Variants of a minibinder against a Serratia ATP-grasp domain-containing protein

Target, the Serratia ATP-grasp domain-containing protein (possibly one domain of it): MNEKLGIPLKVWNGIEFGSYIEIAQEVQSKSDDTKRWIALYALQKMTEEMKNSVHSYDFIKKSKDFMYCVVDFEIPIRIIEFNDGFDVGDAVNLKYFTADTEDELVSIFKKEGINPELFVPPWRCDYPT

Starting design, a 63-residue minibinder: EDIFQIIKREMGLTKRQMIRYARYQAALFFFVHGIKLDNAETRRAVRRAGEIAEYYLPGNDDD

Folding the sequences together gives this model.
């Protein structure tokens, strides 16, 4: 466990080793018509080229001067069922929060009701890729 | 035993998770190397990576 952030240590270390640039969890959706994810992007692990890439999402580009970005979004189940290639670009109700310190991350977790113990690598929670 | 089956076993992944892993590796590769494909081409390539992984992972995966 990362003591300060409350994230499982093995999961957090995967960012340090470059196995992934974000960690995520699927959470209870606000409606029956969508699935919802919360993700934490370690922006400090990304180069400026990666942050400004055409493949980079708008919330990453807009957050590029920060150390971290937490995003909360939903994808309509209709899209998921009819589009095997869905990704975060198909999101609705997307909101994001930026942070420069771990204390700010903890504040976001508390304010948004995020349980950091539930973070996993993207492939373990069906994260839209 | 092929590489997909080895990775799946070593990482303790379900078939679905292994397919997602393959897709993620493809997406990460394009992202990290700055390969200039439009979004539609990128999405097709990522989907294909998942399809290839699925092809090499026959059988039912209920773990």
């Amino acid at each position: 466990m990362n003591e300060k952030l409350g994230i499982p240590l093995k999961v957090w270390n995967g960012i340090e080793f470059g196995s992934y640039i974000e960690i995520a969890q699927e959470v209870q959706s606000k409606s029956d018509d969508t699935k919802r994810w919360i993700a934490l992007y370690a922006l400090q692990k990304m180069t400026e080229e990666m942050k400004n890439s055409v493949h980079s999402y708008d919330f990453i580009k807009k957050s590029k001067d920060f150390m971290y970005c937490v995003v909360d979004f939903e994808i309509p189940i209709r899209i998921i069922e009819f589009n095997d290639g869905f990704d975060v670009g198909d999101a609705v109700n997307l909101k994001y929060f930026t942070a420069d310190t771990e204390d700010e991350l903890v504040s976001i977790f508390k304010k948004e009701g995020i349980n950091p113990e539930l973070f996993v690598p993207p492939w373990r929670c069906d994260y839209p890729t | 035993e092929d590489i997909f089956q080895i990775i799946k076993r070593e990482m303790g992944l379900t078939k679905r998770q292994m397919i997602r892993y393959a897709r993620y590796q493809a997406a990460l590769f394009f992202f990290v190397h700055g390969i200039k494909l439009d979004n539609a081409e990128t999405r097709r390539a990522v989907r294909r990576a998942g399809e290839i992984a699925e092809y090499y992972l026959p059988g039912n995966d209920d773990d």

The target site included a nonpolar patch at I21, M46 and M50 beside H55, a helical stretch from P122 to R124, and the acidic residues E22, D84, D87, D90 and D126. The binder met it mainly with its second helix. All structures and binding effects here were computed rather than measured. Each variant was made from and compared with the baseline, the best design up to that point, and every swap was in the binder.

Q17->Y with F31->I, both in the second helix, came out far behind the starting design in the prediction. Q17 had rested against target R124, and the F31 ring against target I21, M46, M50, H55 and S56. The variant could not be placed reliably on the target, so its contacts were unknown and neither swap could be blamed alone.

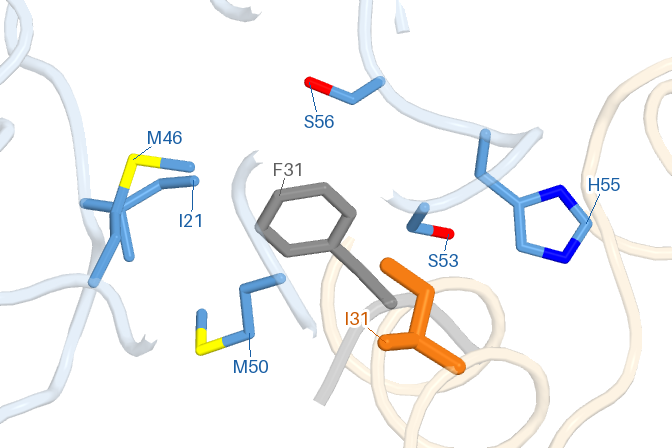
F31->I laid onto the earlier design's pose near target I21, M46, M50 and H55, with the old side chain gray, the new one orange and target residues blue. Dashes in these pictures mark polar contacts in a single prediction; the discussion ignores those that don't recur across predictions.

Pairing F31->N with R43->P was predicted to weaken binding greatly. The small, polar N31 touched only M50 on the target. In the third helix, R43 had formed salt bridges with target D87 and D90 and a hydrogen bond to the G85 backbone, whereas proline held no lasting contact. Lost packing, lost charge pairing and helix strain from proline could all have contributed.

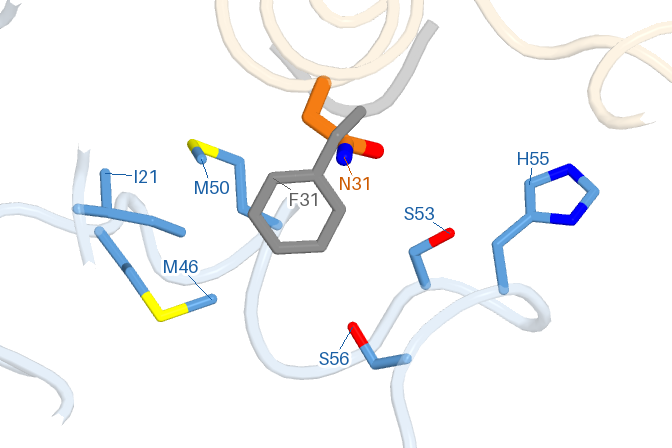
F31->N beside target I21, M46, M50 and H55.

R20->N, in the second helix, was expected to help and entered the baseline. Arginine had lain against target F86, W123 and D126, with a salt bridge to D126. Asparagine stayed against W123 and hydrogen-bonded to its backbone and to D126, suggesting that a short amide fitted these nearby polar groups better than a long, charged chain. Binder Q17 also gained a hydrogen bond to target R124, while binder R23 lost one to the backbone of target T129.

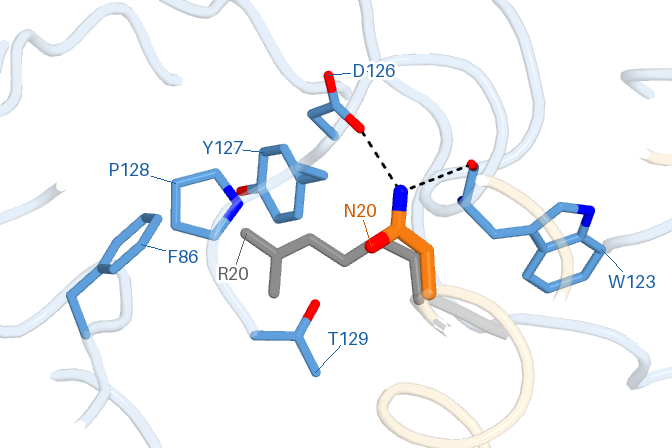
R20->N with target F86, W123 and D126.

F30->I, further along that helix, came out ahead in the prediction and was carried forward. Phenylalanine had only grazed target H55, while isoleucine settled against it, perhaps because a compact, branched side chain fitted there more easily. Elsewhere, binder R47 reached target G85, although the hydrogen bonds from binder Q17 to target R124 and from binder N20 to the target W123 backbone disappeared.

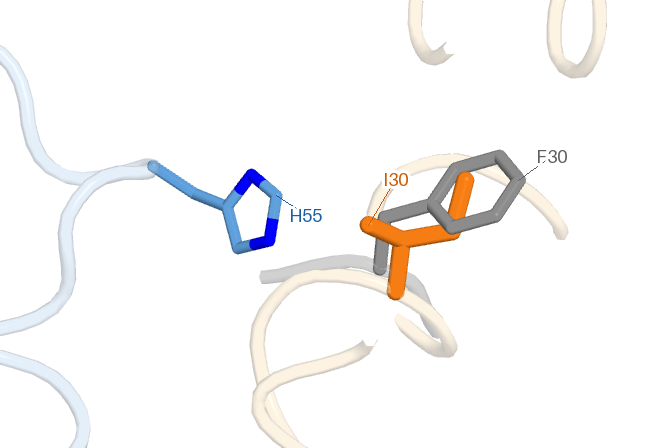
F30->I next to target H55.

The predicted effect of L13->F with F31->S was negative. In the loop after the first helix, F13 touched target R124 as well as W123, which leucine had already reached, but binder M11 lost its packing against W123. Serine gave up the broad contact of F31 with the target's nonpolar patch and scarcely reached M50. Uncovering that patch was a plausible cause, though the swaps were not separated.

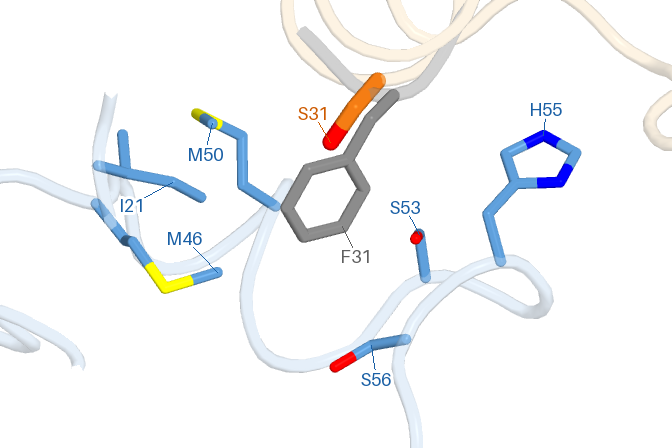
F31->S near target I21, M46, M50 and H55.

F31->L alone left predicted binding about the same, and the baseline kept F31. Leucine held on to target M50 and H55 but lost I21, M46, S53 and S56. A sizeable nonpolar side chain covering M50 and H55 was apparently enough, even without an aromatic ring.

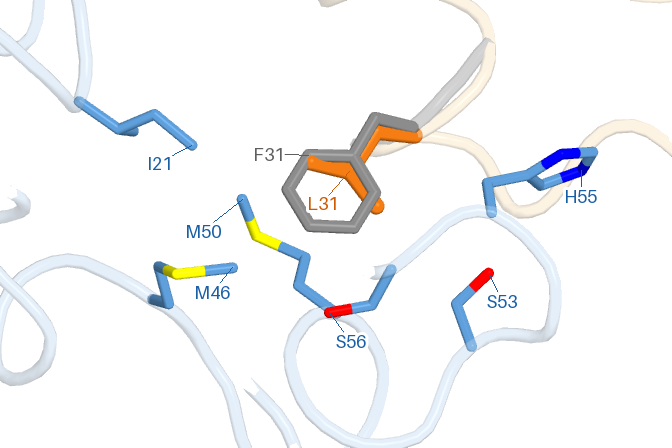
F31->L with target M50, H55 and their neighbors.

F31->M came out level in the prediction and was not adopted. Like leucine, the flexible, nonpolar methionine retained only M50 and H55 among the ring's target partners, supporting the idea that these mattered most. Binder L13 also slipped off target W123 without an evident net cost.

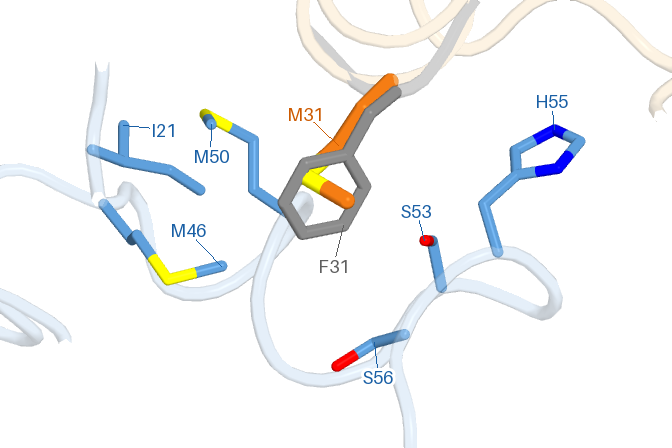
F31->M among target I21, M46, M50 and H55.

R43->N was predicted to weaken binding. The salt bridges to target D87 and D90 gave way to a glancing contact with D87, probably because asparagine had neither the reach nor the positive charge to pair with these acids. Further along the third helix, binder V46 lost target T129 and binder R47 lost target G85, so R43 may have helped hold that helix against the site.

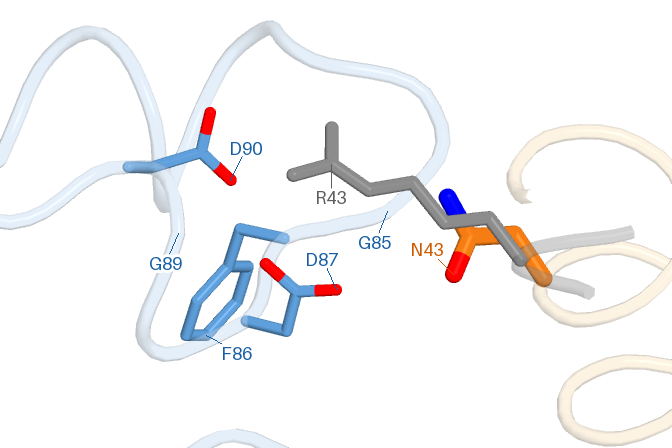
R43->N beside target G85, D87 and D90.

Y24->H, in the middle of the second helix, was expected to hurt binding severely. Tyrosine had nestled among target Y20, E22, P122, W123 and T129, hydrogen-bonding to E22 and the I21 backbone. Histidine still touched Y20, P122 and W123 but made neither bond. Its shorter side chain presumably could not reach as far as the tyrosine hydroxyl.

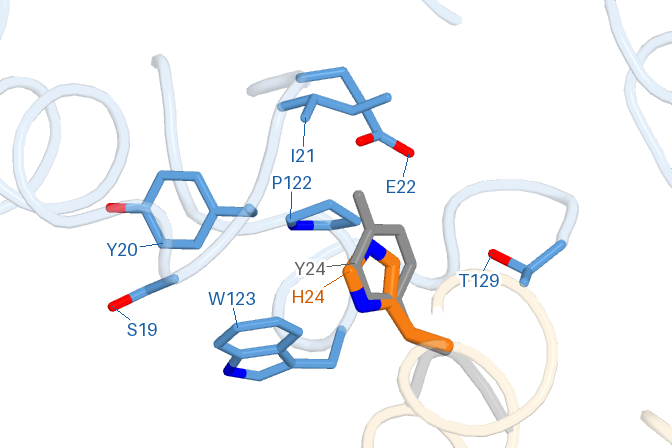
Y24->H among target Y20, I21, E22, P122 and W123.

Y24->W came out behind the baseline in the prediction. Tryptophan preserved most of the packing and a hydrogen bond to target E22, but lost target T129 and the bond to the I21 backbone. Binder N20 regained its bond to the backbone of target W123. A large ring that still bonded to E22 may explain why tryptophan cost less than histidine.

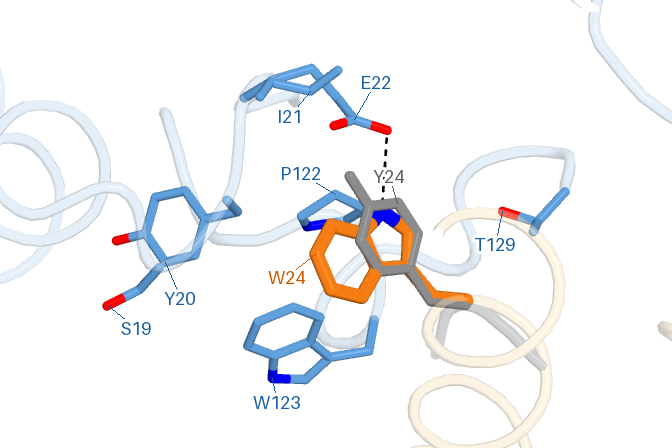
Y24->W with target Y20, I21, E22, P122 and W123.

Together, N39->K and D61->P were predicted to strengthen binding, and both joined the baseline. Neither position 39 in the third helix nor position 61 in the tail made a persistent target contact, before or after. Binder N20 recovered its hydrogen bond to the target W123 backbone, while binder R16 lost its packing and salt bridge with target D126. These contacts did not clearly explain the gain. Both swaps made the binder's net charge more positive, which might have suited the acidic site.

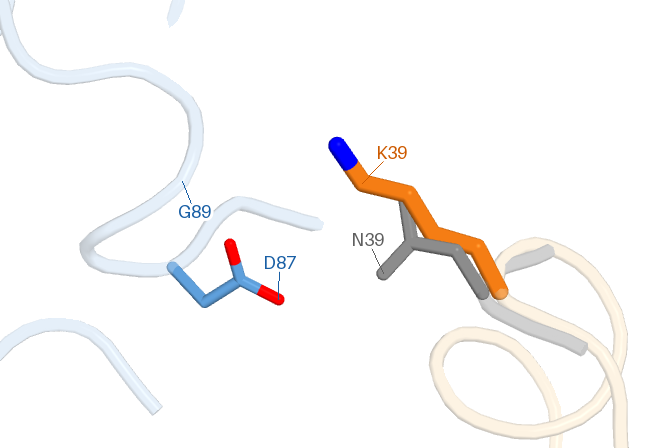
N39->K with target D87 and G89.

For R23->I, in the second helix, the predicted effect was strongly negative. Arginine had only brushed target T129 in the baseline, yet the isoleucine variant had no reliable placement on the target. In the starting design R23 had hydrogen-bonded to the backbones of target D84 and T129, but its slight baseline contact did not account for so large a loss.

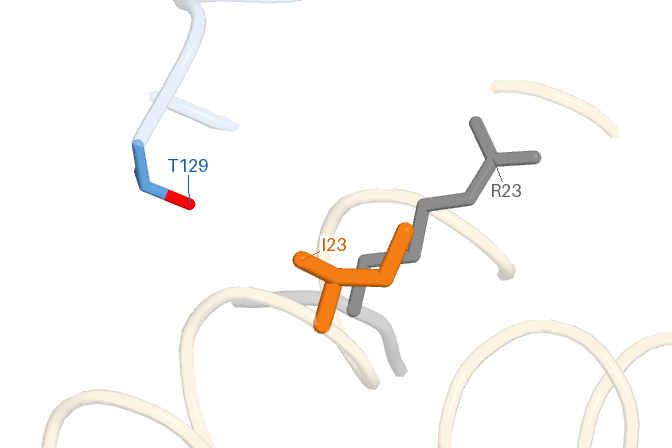
R23->I near target T129.

Q17->E made little difference to predicted binding and was not kept. Glutamate lay against target R124 as glutamine had and added a salt bridge to it, and the backbone of binder G12 gained a hydrogen bond to the same arginine. Binder L13, however, lost target W123. That loss, or the cost of stripping water from the charges, may have offset the new bonds.

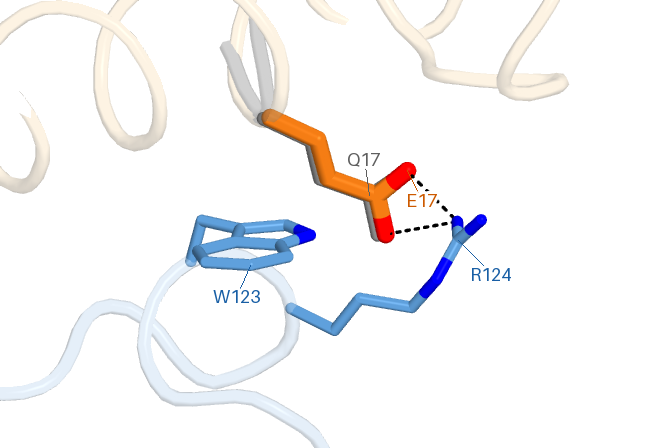
Q17->E beside target W123 and R124.

L13->I combined with Y24->E fell far behind in the prediction. Leucine had leaned on target W123 and R124, whereas isoleucine only skimmed R124. Glutamate kept contact with target P122 and W123 and hydrogen-bonded to T129, but it lost the tyrosine's hydrogen bonds and put a negative charge near target E22. Binder N20 also lost its bond to the target W123 backbone. Repulsion and poorer packing were likely contributors, with each swap's share unknown.

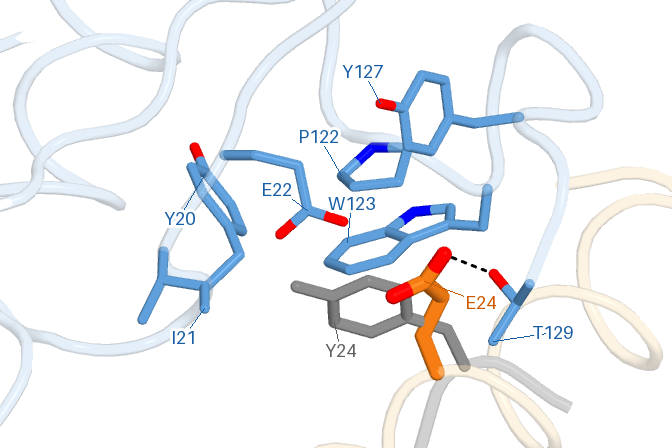
Y24->E among target E22, P122, W123 and T129.

The predicted effect of L28->Q, in the second helix, was roughly neutral, so L28 stayed. Leucine had sat against target I21, which the polar glutamine hardly touched. That nonpolar contact therefore seemed to contribute little.

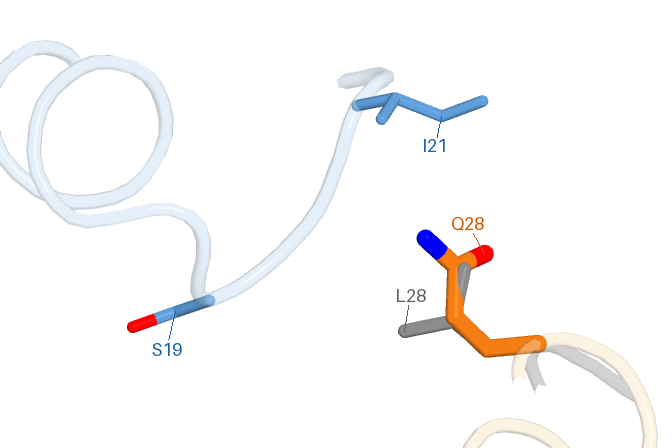
L28->Q next to target S19 and I21.

R48->D, in the third helix, was expected neither to help nor to hurt, and the baseline stood. Neither side chain engaged the target steadily. Tolerance of this charge reversal suggested that net positive charge alone did not set the ranking.

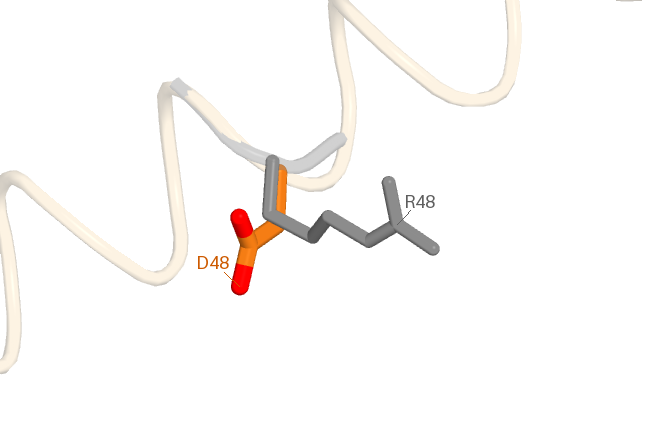
R48->D, with no target residue close enough to be drawn.

The best design carried R20->N, F30->I, N39->K and D61->P. It came out far ahead of the start in the prediction, with a confidently modelled interface.

Final design: EDIFQIIKREMGLTKRQMINYARYQAALFIFVHGIKLDKAETRRAVRRAGEIAEYYLPGNPDD

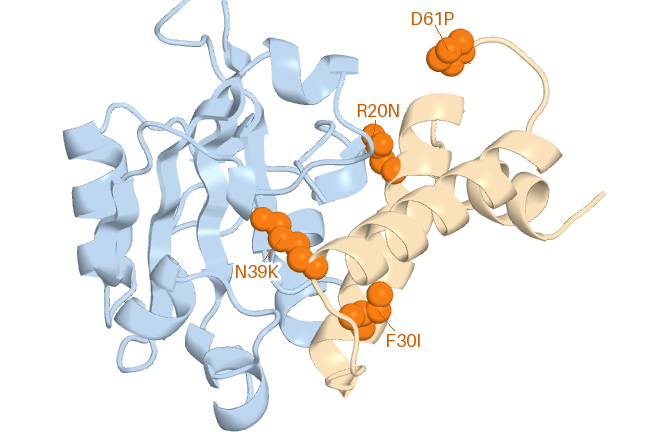
The whole final complex, with the target pale blue, the binder pale orange and side chains that differ from the start as orange spheres.

Against this target, the predictions favored tyrosine at binder position 24, packed against target P122 and W123 and hydrogen-bonded to E22 and the I21 backbone. They also favored a bulky nonpolar residue at 31 over target M50 and H55, with phenylalanine, leucine and methionine about equal, and a long, positive arginine at 43 facing target D87 and D90. Asparagine was preferred to arginine at 20, beside target W123 and D126, and isoleucine to phenylalanine at 30, against target H55. Binder R23 and the pair K39 and P61 were favored for reasons the contacts left unclear, while binder E17, Q28 and D48 were tolerated. The predictions argued against replacing binder Y24 even with another ring, putting isoleucine at 23, or giving up the salt bridges at 43. An acid near target E22 and small polar residues at 31 also looked best avoided, though that evidence came only from paired swaps.